Mutational analysis of a nanobody designed against ribonuclease VapC

The target was VapC, a ribonuclease from Clostridia. The site was a largely helical surface mixing hydrophobic and charged side chains, and the binder was a 116-residue nanobody.

Target sequence: MKKYVFDSYALLVYLQNEQGADLVEAMIEEAQNETAQILISAVNLGEVAYIIERAAGTKKLNEAMALLETLPIEVVNVNKEFALKAAKYKAKNPIAYADCFTLALGVQTGSQIVTGDPEFHKAADQASIIWLPEKIKAN

Starting nanobody: QVQLQESGGGLVQPGGSLRLSCAASGDISNALALGWYRQSPGKQRELVATIRILGGKDHVYSVKGRFTISRENAKNAWYLQMNSLKPEDTGVYYCHAFRILGPSSWGQGTQVTVSS

Computed backbone of the complex, before any changes:
Amino acid sequence: MKKYVFDSYALLVYLQNEQGADLVEAMIEEAQNETAQILISAVNLGEVAYIIERAAGTKKLNEAMALLETLPIEVVNVNKEFALKAAKYKAKNPIAYADCFTLALGVQTGSQIVTGDPEFHKAADQASIIWLPEKIKAN
Amino acid sequence: QVQLQESGGGLVQPGGSLRLSCAASGDISNALALGWYRQSPGKQRELVATIRILGGKDHVYSVKGRFTISRENAKNAWYLQMNSLKPEDTGVYYCHAFRILGPSSWGQGTQVTVSS
Repeated sequence: MKKYVFDSYALLVYLQNEQGADLVEAMIEEAQNETAQILISAVNLGEVAYIIERAAGTKKLNEAMALLETLPIEVVNVNKEFALKAAKYKAKNPIAYADCFTLALGVQTGSQIVTGDPEFHKAADQASIIWLPEKIKAN
Repeated sequence: QVQLQESGGGLVQPGGSLRLSCAASGDISNALALGWYRQSPGKQRELVATIRILGGKDHVYSVKGRFTISRENAKNAWYLQMNSLKPEDTGVYYCHAFRILGPSSWGQGTQVTVSS
């Protein structure tokens, strides 16, 4: 059974129908058909939540969360052990702490990390990554 | 700009059935999900059923096995079949078209009352 870890980028690509949404949709279909497992850390789900609320308000957030709850995606809660594992990755890598939760979850579960966030190039030797199309960052 | 109109609500005895219809006026092709919510007396609005549009395929989800959602693309419409209705199903039912980009669409609501 294939195992994927989504970060907030992957979920937002799906929700916003951006480039790469078709690949994310295919993975969700695999999980719906029980041929794959999809995980996301609660921290990265929280990132999706605040991005939606900041951009589109609380009503849109509630609608989006209701939809996300119908998806075959397992939210992994963060306990002390998980937070400390993510912290070790933060200490070693110049990436955001939230990304370290995705990294730690991917490594711990032997999953492929699904992202288009270029920050993950800085840790690509530590995990298996499926790359979504990259957005051009503003300087 | 898209307007949604529900129909098919009403008074029904326990154990009965109703079929709710939602007709959309305008383009809903960019919606990620089409669905039904309900608001029971004294409660918040809650999702009842939805069709996720994923890779050009419909993925149906329903909170209760007694409720079935379906759609007719050619008519720009979707439906909620409610069977074996119970008094607890009483409430206002709203159809909904979800978009992350731009405003979502809501119907005005149709009353469903399950009573002897």

All structures and effects were computed, and none was confirmed by experiment. Numbering runs sequentially along each chain rather than by an antibody scheme. Each variant mutated the nanobody and was compared with the parent sequence, the best design up to that point.

1. S104R replaced a CDR3 serine that hydrogen-bonded to target Lys60 and Glu63. Predicted binding deteriorated sharply. No reliable binding geometry emerged, leaving the cause uncertain, but a long cationic side chain may have fitted poorly beside the target lysine.

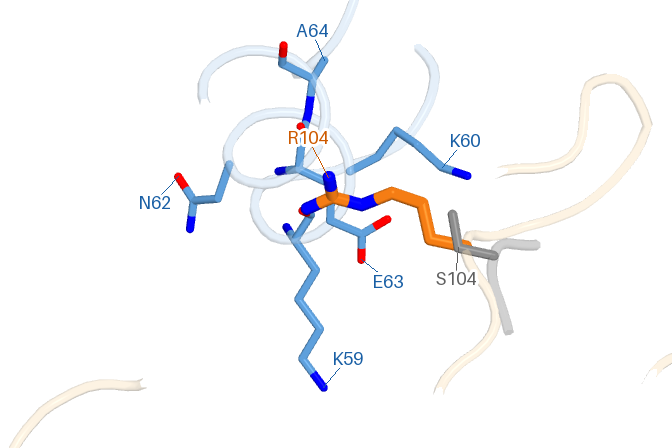
S104R overlaid on the earlier pose near target Lys60 and Glu63, with the old side chain gray, the new one orange and target residues blue. Dashes in these pictures mark polar contacts in a single prediction; the description keeps to bonds found in a majority of the models.

2. I100L altered a CDR3 residue lying against target Leu15, Gln16, Ile52 and Lys60. The computed outcome was positive for binding, and this variant became the parent sequence. Leucine kept the same partners, so its different branching may simply have fitted better. Binder Arg52 also exchanged a hydrogen bond to target Gln32 for a salt bridge to Glu25.

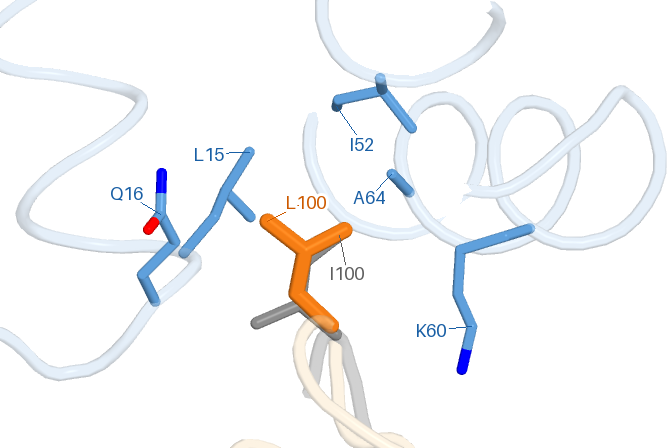
I100L among target Leu15, Gln16, Ile52 and Lys60.

3. G55P + R99F changed a CDR2 glycine with no persistent contact and a CDR3 arginine whose backbone bonded to target Lys60. Modelled engagement was greatly reduced. Pro55 touched target Glu25 and Phe99 kept the backbone bond, but binder Arg52 traded target Tyr14 and Glu25 for Gln32 and Thr70. Either a stiffened loop or the new aromatic ring could have been responsible.

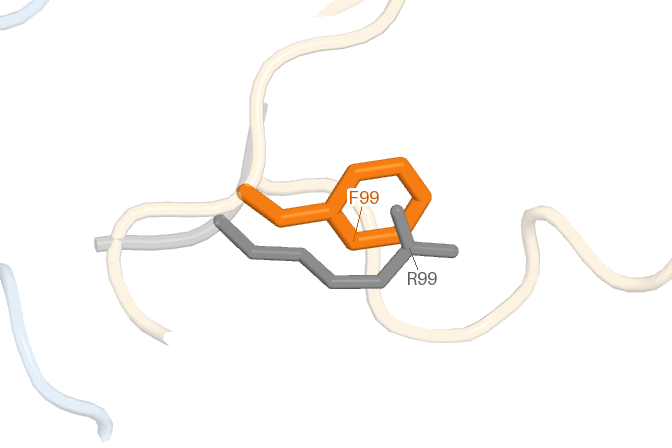
R99F, with no target residue near enough to draw.

4. L54S + G102S replaced a CDR2 leucine touching target Tyr14, Asn17, Ala21 and Glu25, and a CDR3 glycine whose backbone bonded to target Lys60. Together they left expected binding essentially unmoved. Ser102 preserved that bond, while Ser54 reached only Glu25, suggesting that the leucine's other contacts contributed little.

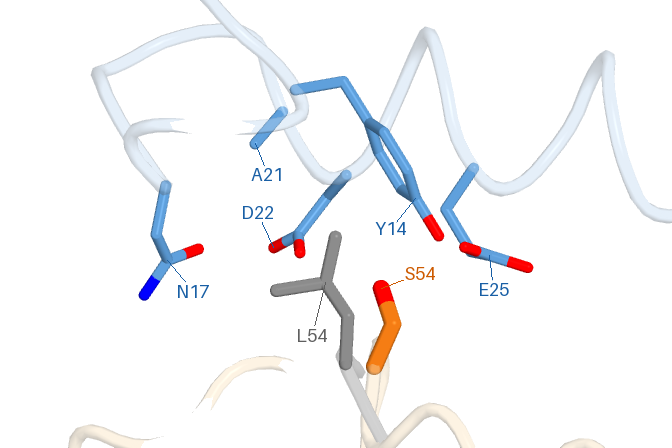
L54S beside target Tyr14, Asn17, Ala21 and Glu25.

5. F98Y + L101K changed two CDR3 residues: a phenylalanine against target Lys60, Glu63, Ala64 and Leu67, and a leucine against target Gln16. Predicted recognition was much poorer. Tyr98 kept its partners, but Lys101 only grazed Gln16 and Glu18, and CDR1 lost packing against the target. An added hydroxyl in a largely nonpolar patch was a plausible cause, although it was not tested alone.

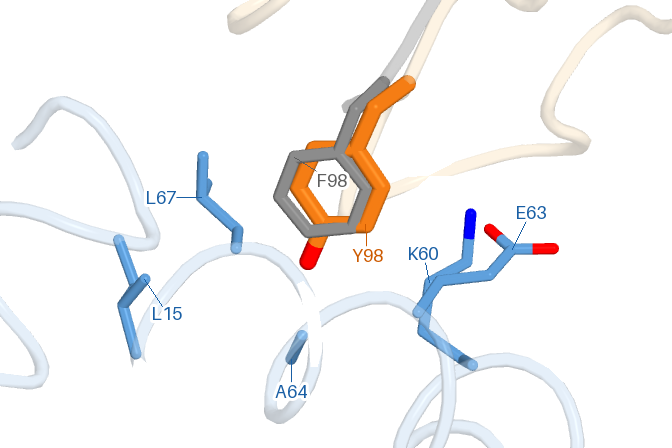
F98Y among target Leu15, Lys60, Glu63, Ala64 and Leu67.

6. L54S + R99Y again shortened the leucine near target Tyr14 and Glu25, and replaced the arginine whose backbone bonded to target Lys60. Predicted binding deteriorated. That bond survived, but Ser54 touched only Glu25, and binder Leu32 and Leu101 lost target Tyr14 and Gln16, respectively. Because variant 4 had tolerated L54S, the tyrosine was the likelier cause.

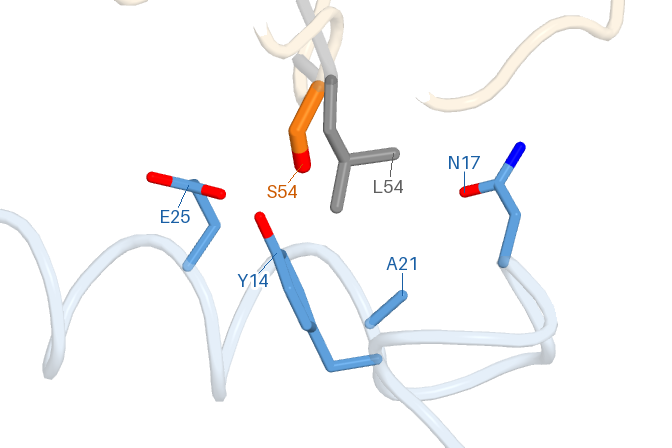
L54S near target Tyr14, Asn17, Ala21 and Glu25.

7. L101F enlarged the CDR3 residue touching target Gln16. The computed outcome was flat. The ring additionally reached target Ala55 and Ala56, but binder Leu32 lost target Tyr14 and binder Leu100 lost target Lys60, so gains and losses may have cancelled.

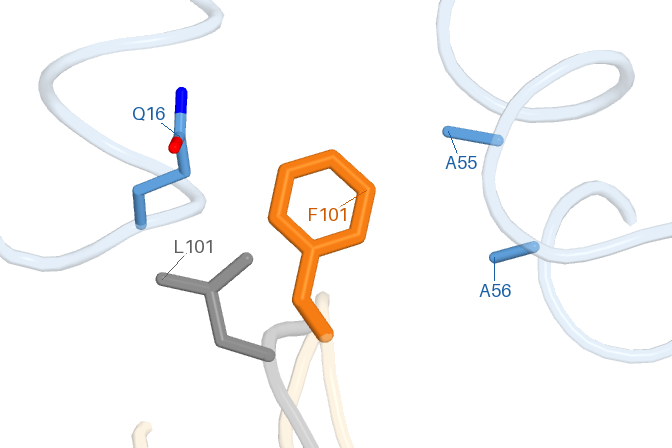
L101F beside target Gln16, Ala55 and Ala56.

8. A33I enlarged a CDR1 alanine resting on target Leu67. Modelled engagement fell steeply. Ile33 still touched Leu67, but neighboring binder Leu32 left target Tyr14 and Leu67 for Gln16 and Asn17. The branched side chain probably crowded a tight space.

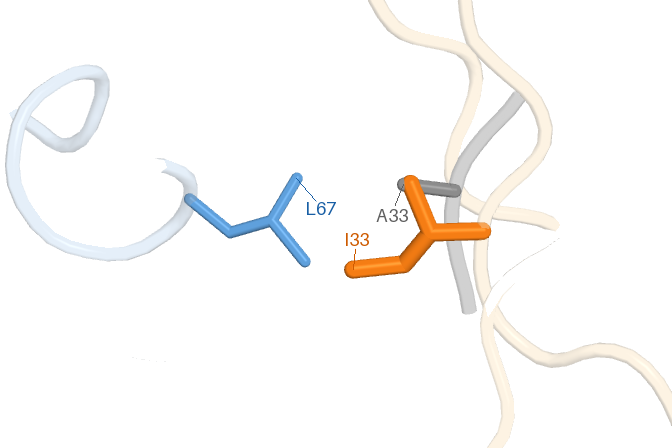
A33I against target Leu67.

9. L32I + R99H altered the CDR1 leucine on target Tyr14, Leu15 and Leu67, and the arginine whose backbone bonded to target Lys60. Expected binding barely moved. Ile32 exchanged Tyr14 for Asn17, and His99 kept the backbone bond, suggesting that neither original side chain was essential.

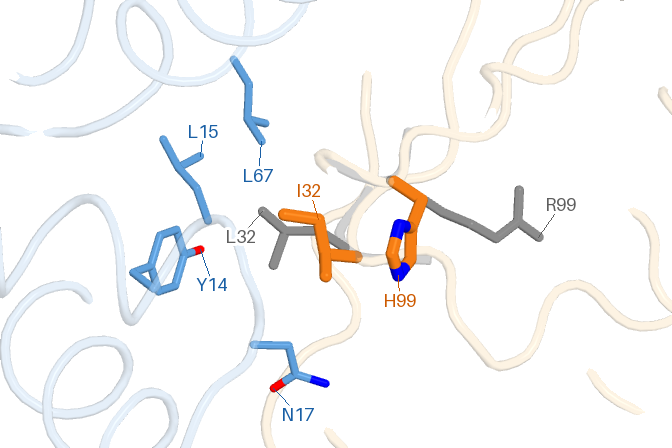
L32I + R99H, shown with target Tyr14, Leu15, Asn17 and Leu67.

10. L54F + F98R replaced the leucine near target Tyr14 and Glu25 and the phenylalanine near target Ala64 and Leu67. Predicted recognition was poorer. The nanobody adopted a different pose, with Phe54 occupying the former Phe98 patch and Arg98 forming a salt bridge to target Glu25. This exchange suggested that the patch preferred an aromatic ring to a charge.

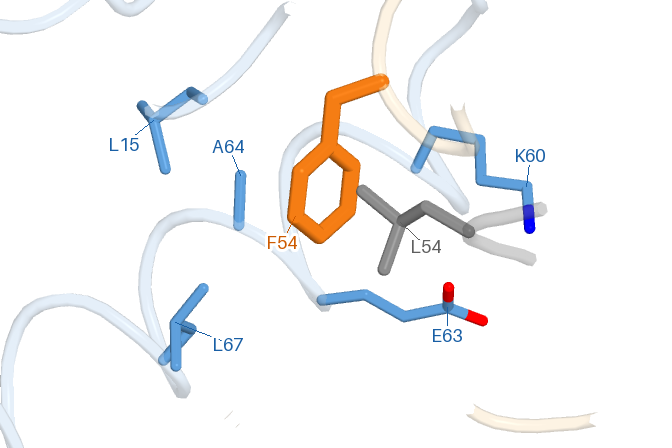
L54F near target Leu15, Lys60, Glu63, Ala64 and Leu67, with the old binder overlaid on the new pose.

11. L54Q + L101K substituted polar residues for the leucine near target Tyr14 and Glu25 and the leucine on target Gln16. Predicted binding held steady. Gln54 touched target Ala21 and Glu25, while Lys101 formed a salt bridge to target Glu18 without net benefit. Tolerance of L101K here pointed further toward F98Y as the liability in variant 5.

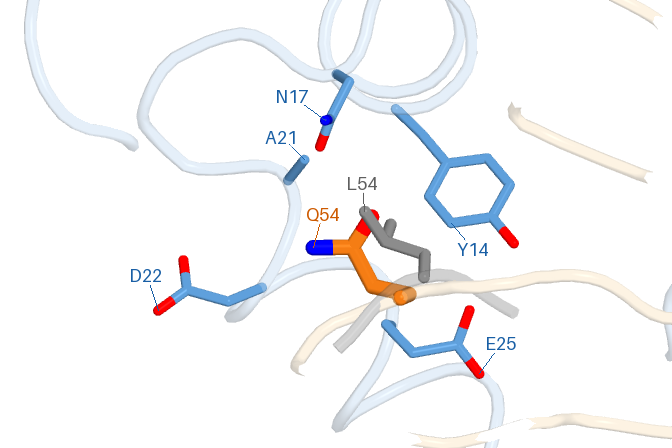
L54Q beside target Tyr14, Asn17, Ala21 and Glu25.

12. L32K put a charge in place of the CDR1 leucine on target Tyr14, Leu15 and Leu67. The computed outcome was favorable, and the variant became the parent sequence. Lys32 still lay against Tyr14 and Leu15 and added hydrogen bonds to target Asn17 and the Tyr14 backbone. Its hydrocarbon stem and amino tip apparently suited this boundary between nonpolar and polar surface.

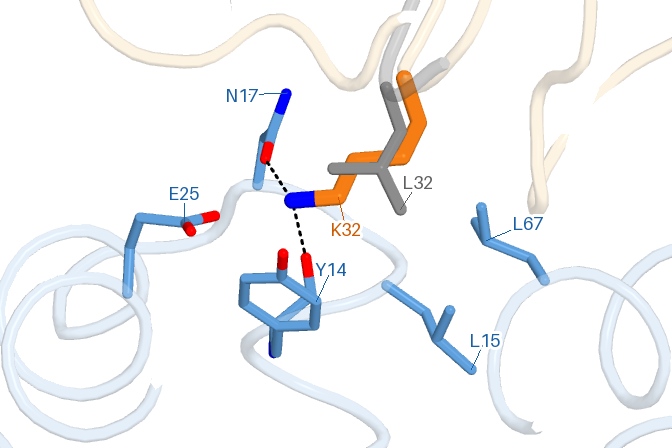
L32K among target Tyr14, Leu15, Asn17 and Leu67.

13. A31P changed a CDR1 alanine in marginal contact with target Asn17. Modelled engagement was comparable to that of the parent sequence. Proline remained equally peripheral, which probably explained the tolerance.

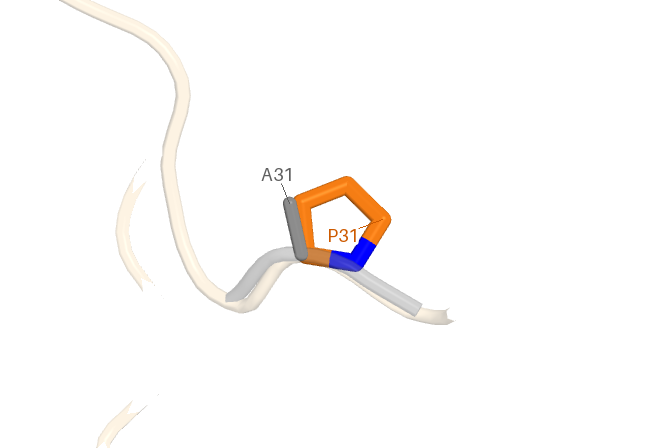
A31P, with no target residue within drawing range.

14. K32M + L54S replaced the lysine bonded to target Tyr14 and Asn17 and the leucine on target Asn17, Ala21, Asp22 and Glu25. The pair pushed expected binding downward. Ser54 hydrogen-bonded to Glu25, while Met32 touched target Tyr14, Leu15 and Leu67 but made neither of the lysine's bonds. Their loss was the likelier cause, since an earlier parent sequence had tolerated L54S.

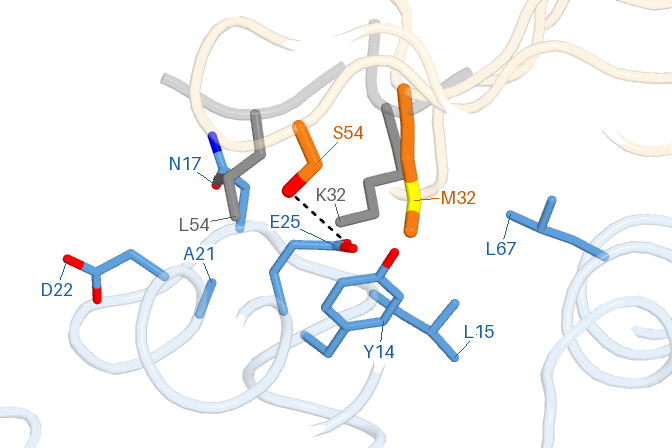
K32M + L54S, shown with target Tyr14, Leu15, Asn17, Glu25 and Leu67.

15. L54I + L100D changed the leucine on target Asn17, Ala21, Asp22 and Glu25 and the leucine on target Leu15, Gln16 and Ile52. Predicted recognition was better, and this variant became the parent sequence. The pose shifted, bringing Ile54 onto target Ile28, Glu29 and Gln32. Asp100 touched Gln16 and bonded through its backbone to target Lys60, while binder Leu101 now covered Leu15 and Ile52. This repacking may have explained the gain, but neither mutation could be credited alone.

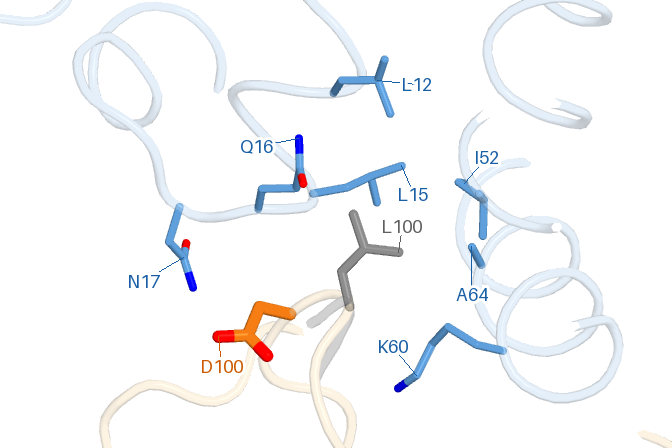
L100D near target Leu15, Gln16, Asn17, Ile52 and Lys60.

16. R99K exchanged the CDR3 arginine whose backbone now bonded to target Asn17. Predicted binding held steady. Lysine retained both the bond and the charge, consistent with a contact made through the main chain.

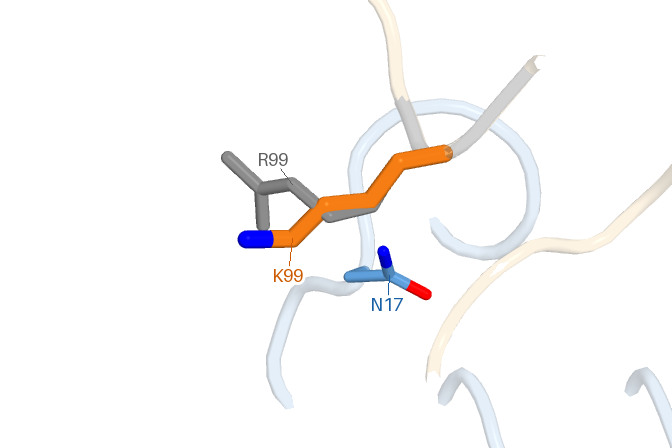
R99K beside target Asn17.

The best design was variant 15, which differed from the start by L32K + L54I + I100D. Its predicted binding was far better than that of the starting nanobody, and its interface was modelled with confidence.

Final nanobody: QVQLQESGGGLVQPGGSLRLSCAASGDISNAKALGWYRQSPGKQRELVATIRIIGGKDHVYSVKGRFTISRENAKNAWYLQMNSLKPEDTGVYYCHAFRDLGPSSWGQGTQVTVSS

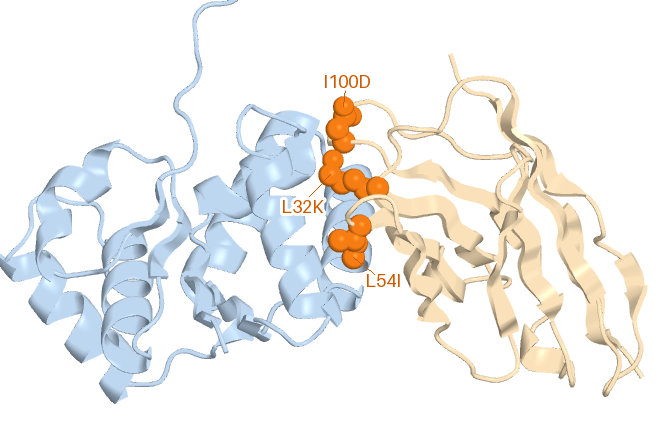
The final complex, with the target pale blue, the binder pale orange and the side chains that differ from the start as orange spheres.

Overall, the predictions favored nonpolar cover for the target's hydrophobic residues, with hydrogen bonds around the edges. Binder Phe98 covered target Leu15, Ala64 and Leu67, and binder Leu101 covered target Leu15 and Ile52. Position 32 favored a long side chain able to donate hydrogen bonds to target Asn17 and the Tyr14 backbone. Target Lys60 and Glu63 were met by the small, polar binder Ser104, supported by His96 and the CDR3 backbone. In CDR2, Arg52 engaged target Thr70 and Lys57 paired with target Glu29, while Ile54 was favored in combination with Asp100.

The predictions argued against arginine at binder position 104 and isoleucine at 33. Less certainly, because they were tested only in pairs, they also disfavored tyrosine or arginine at 98, phenylalanine or tyrosine at 99, proline at 55, and exchanging Lys32 for methionine.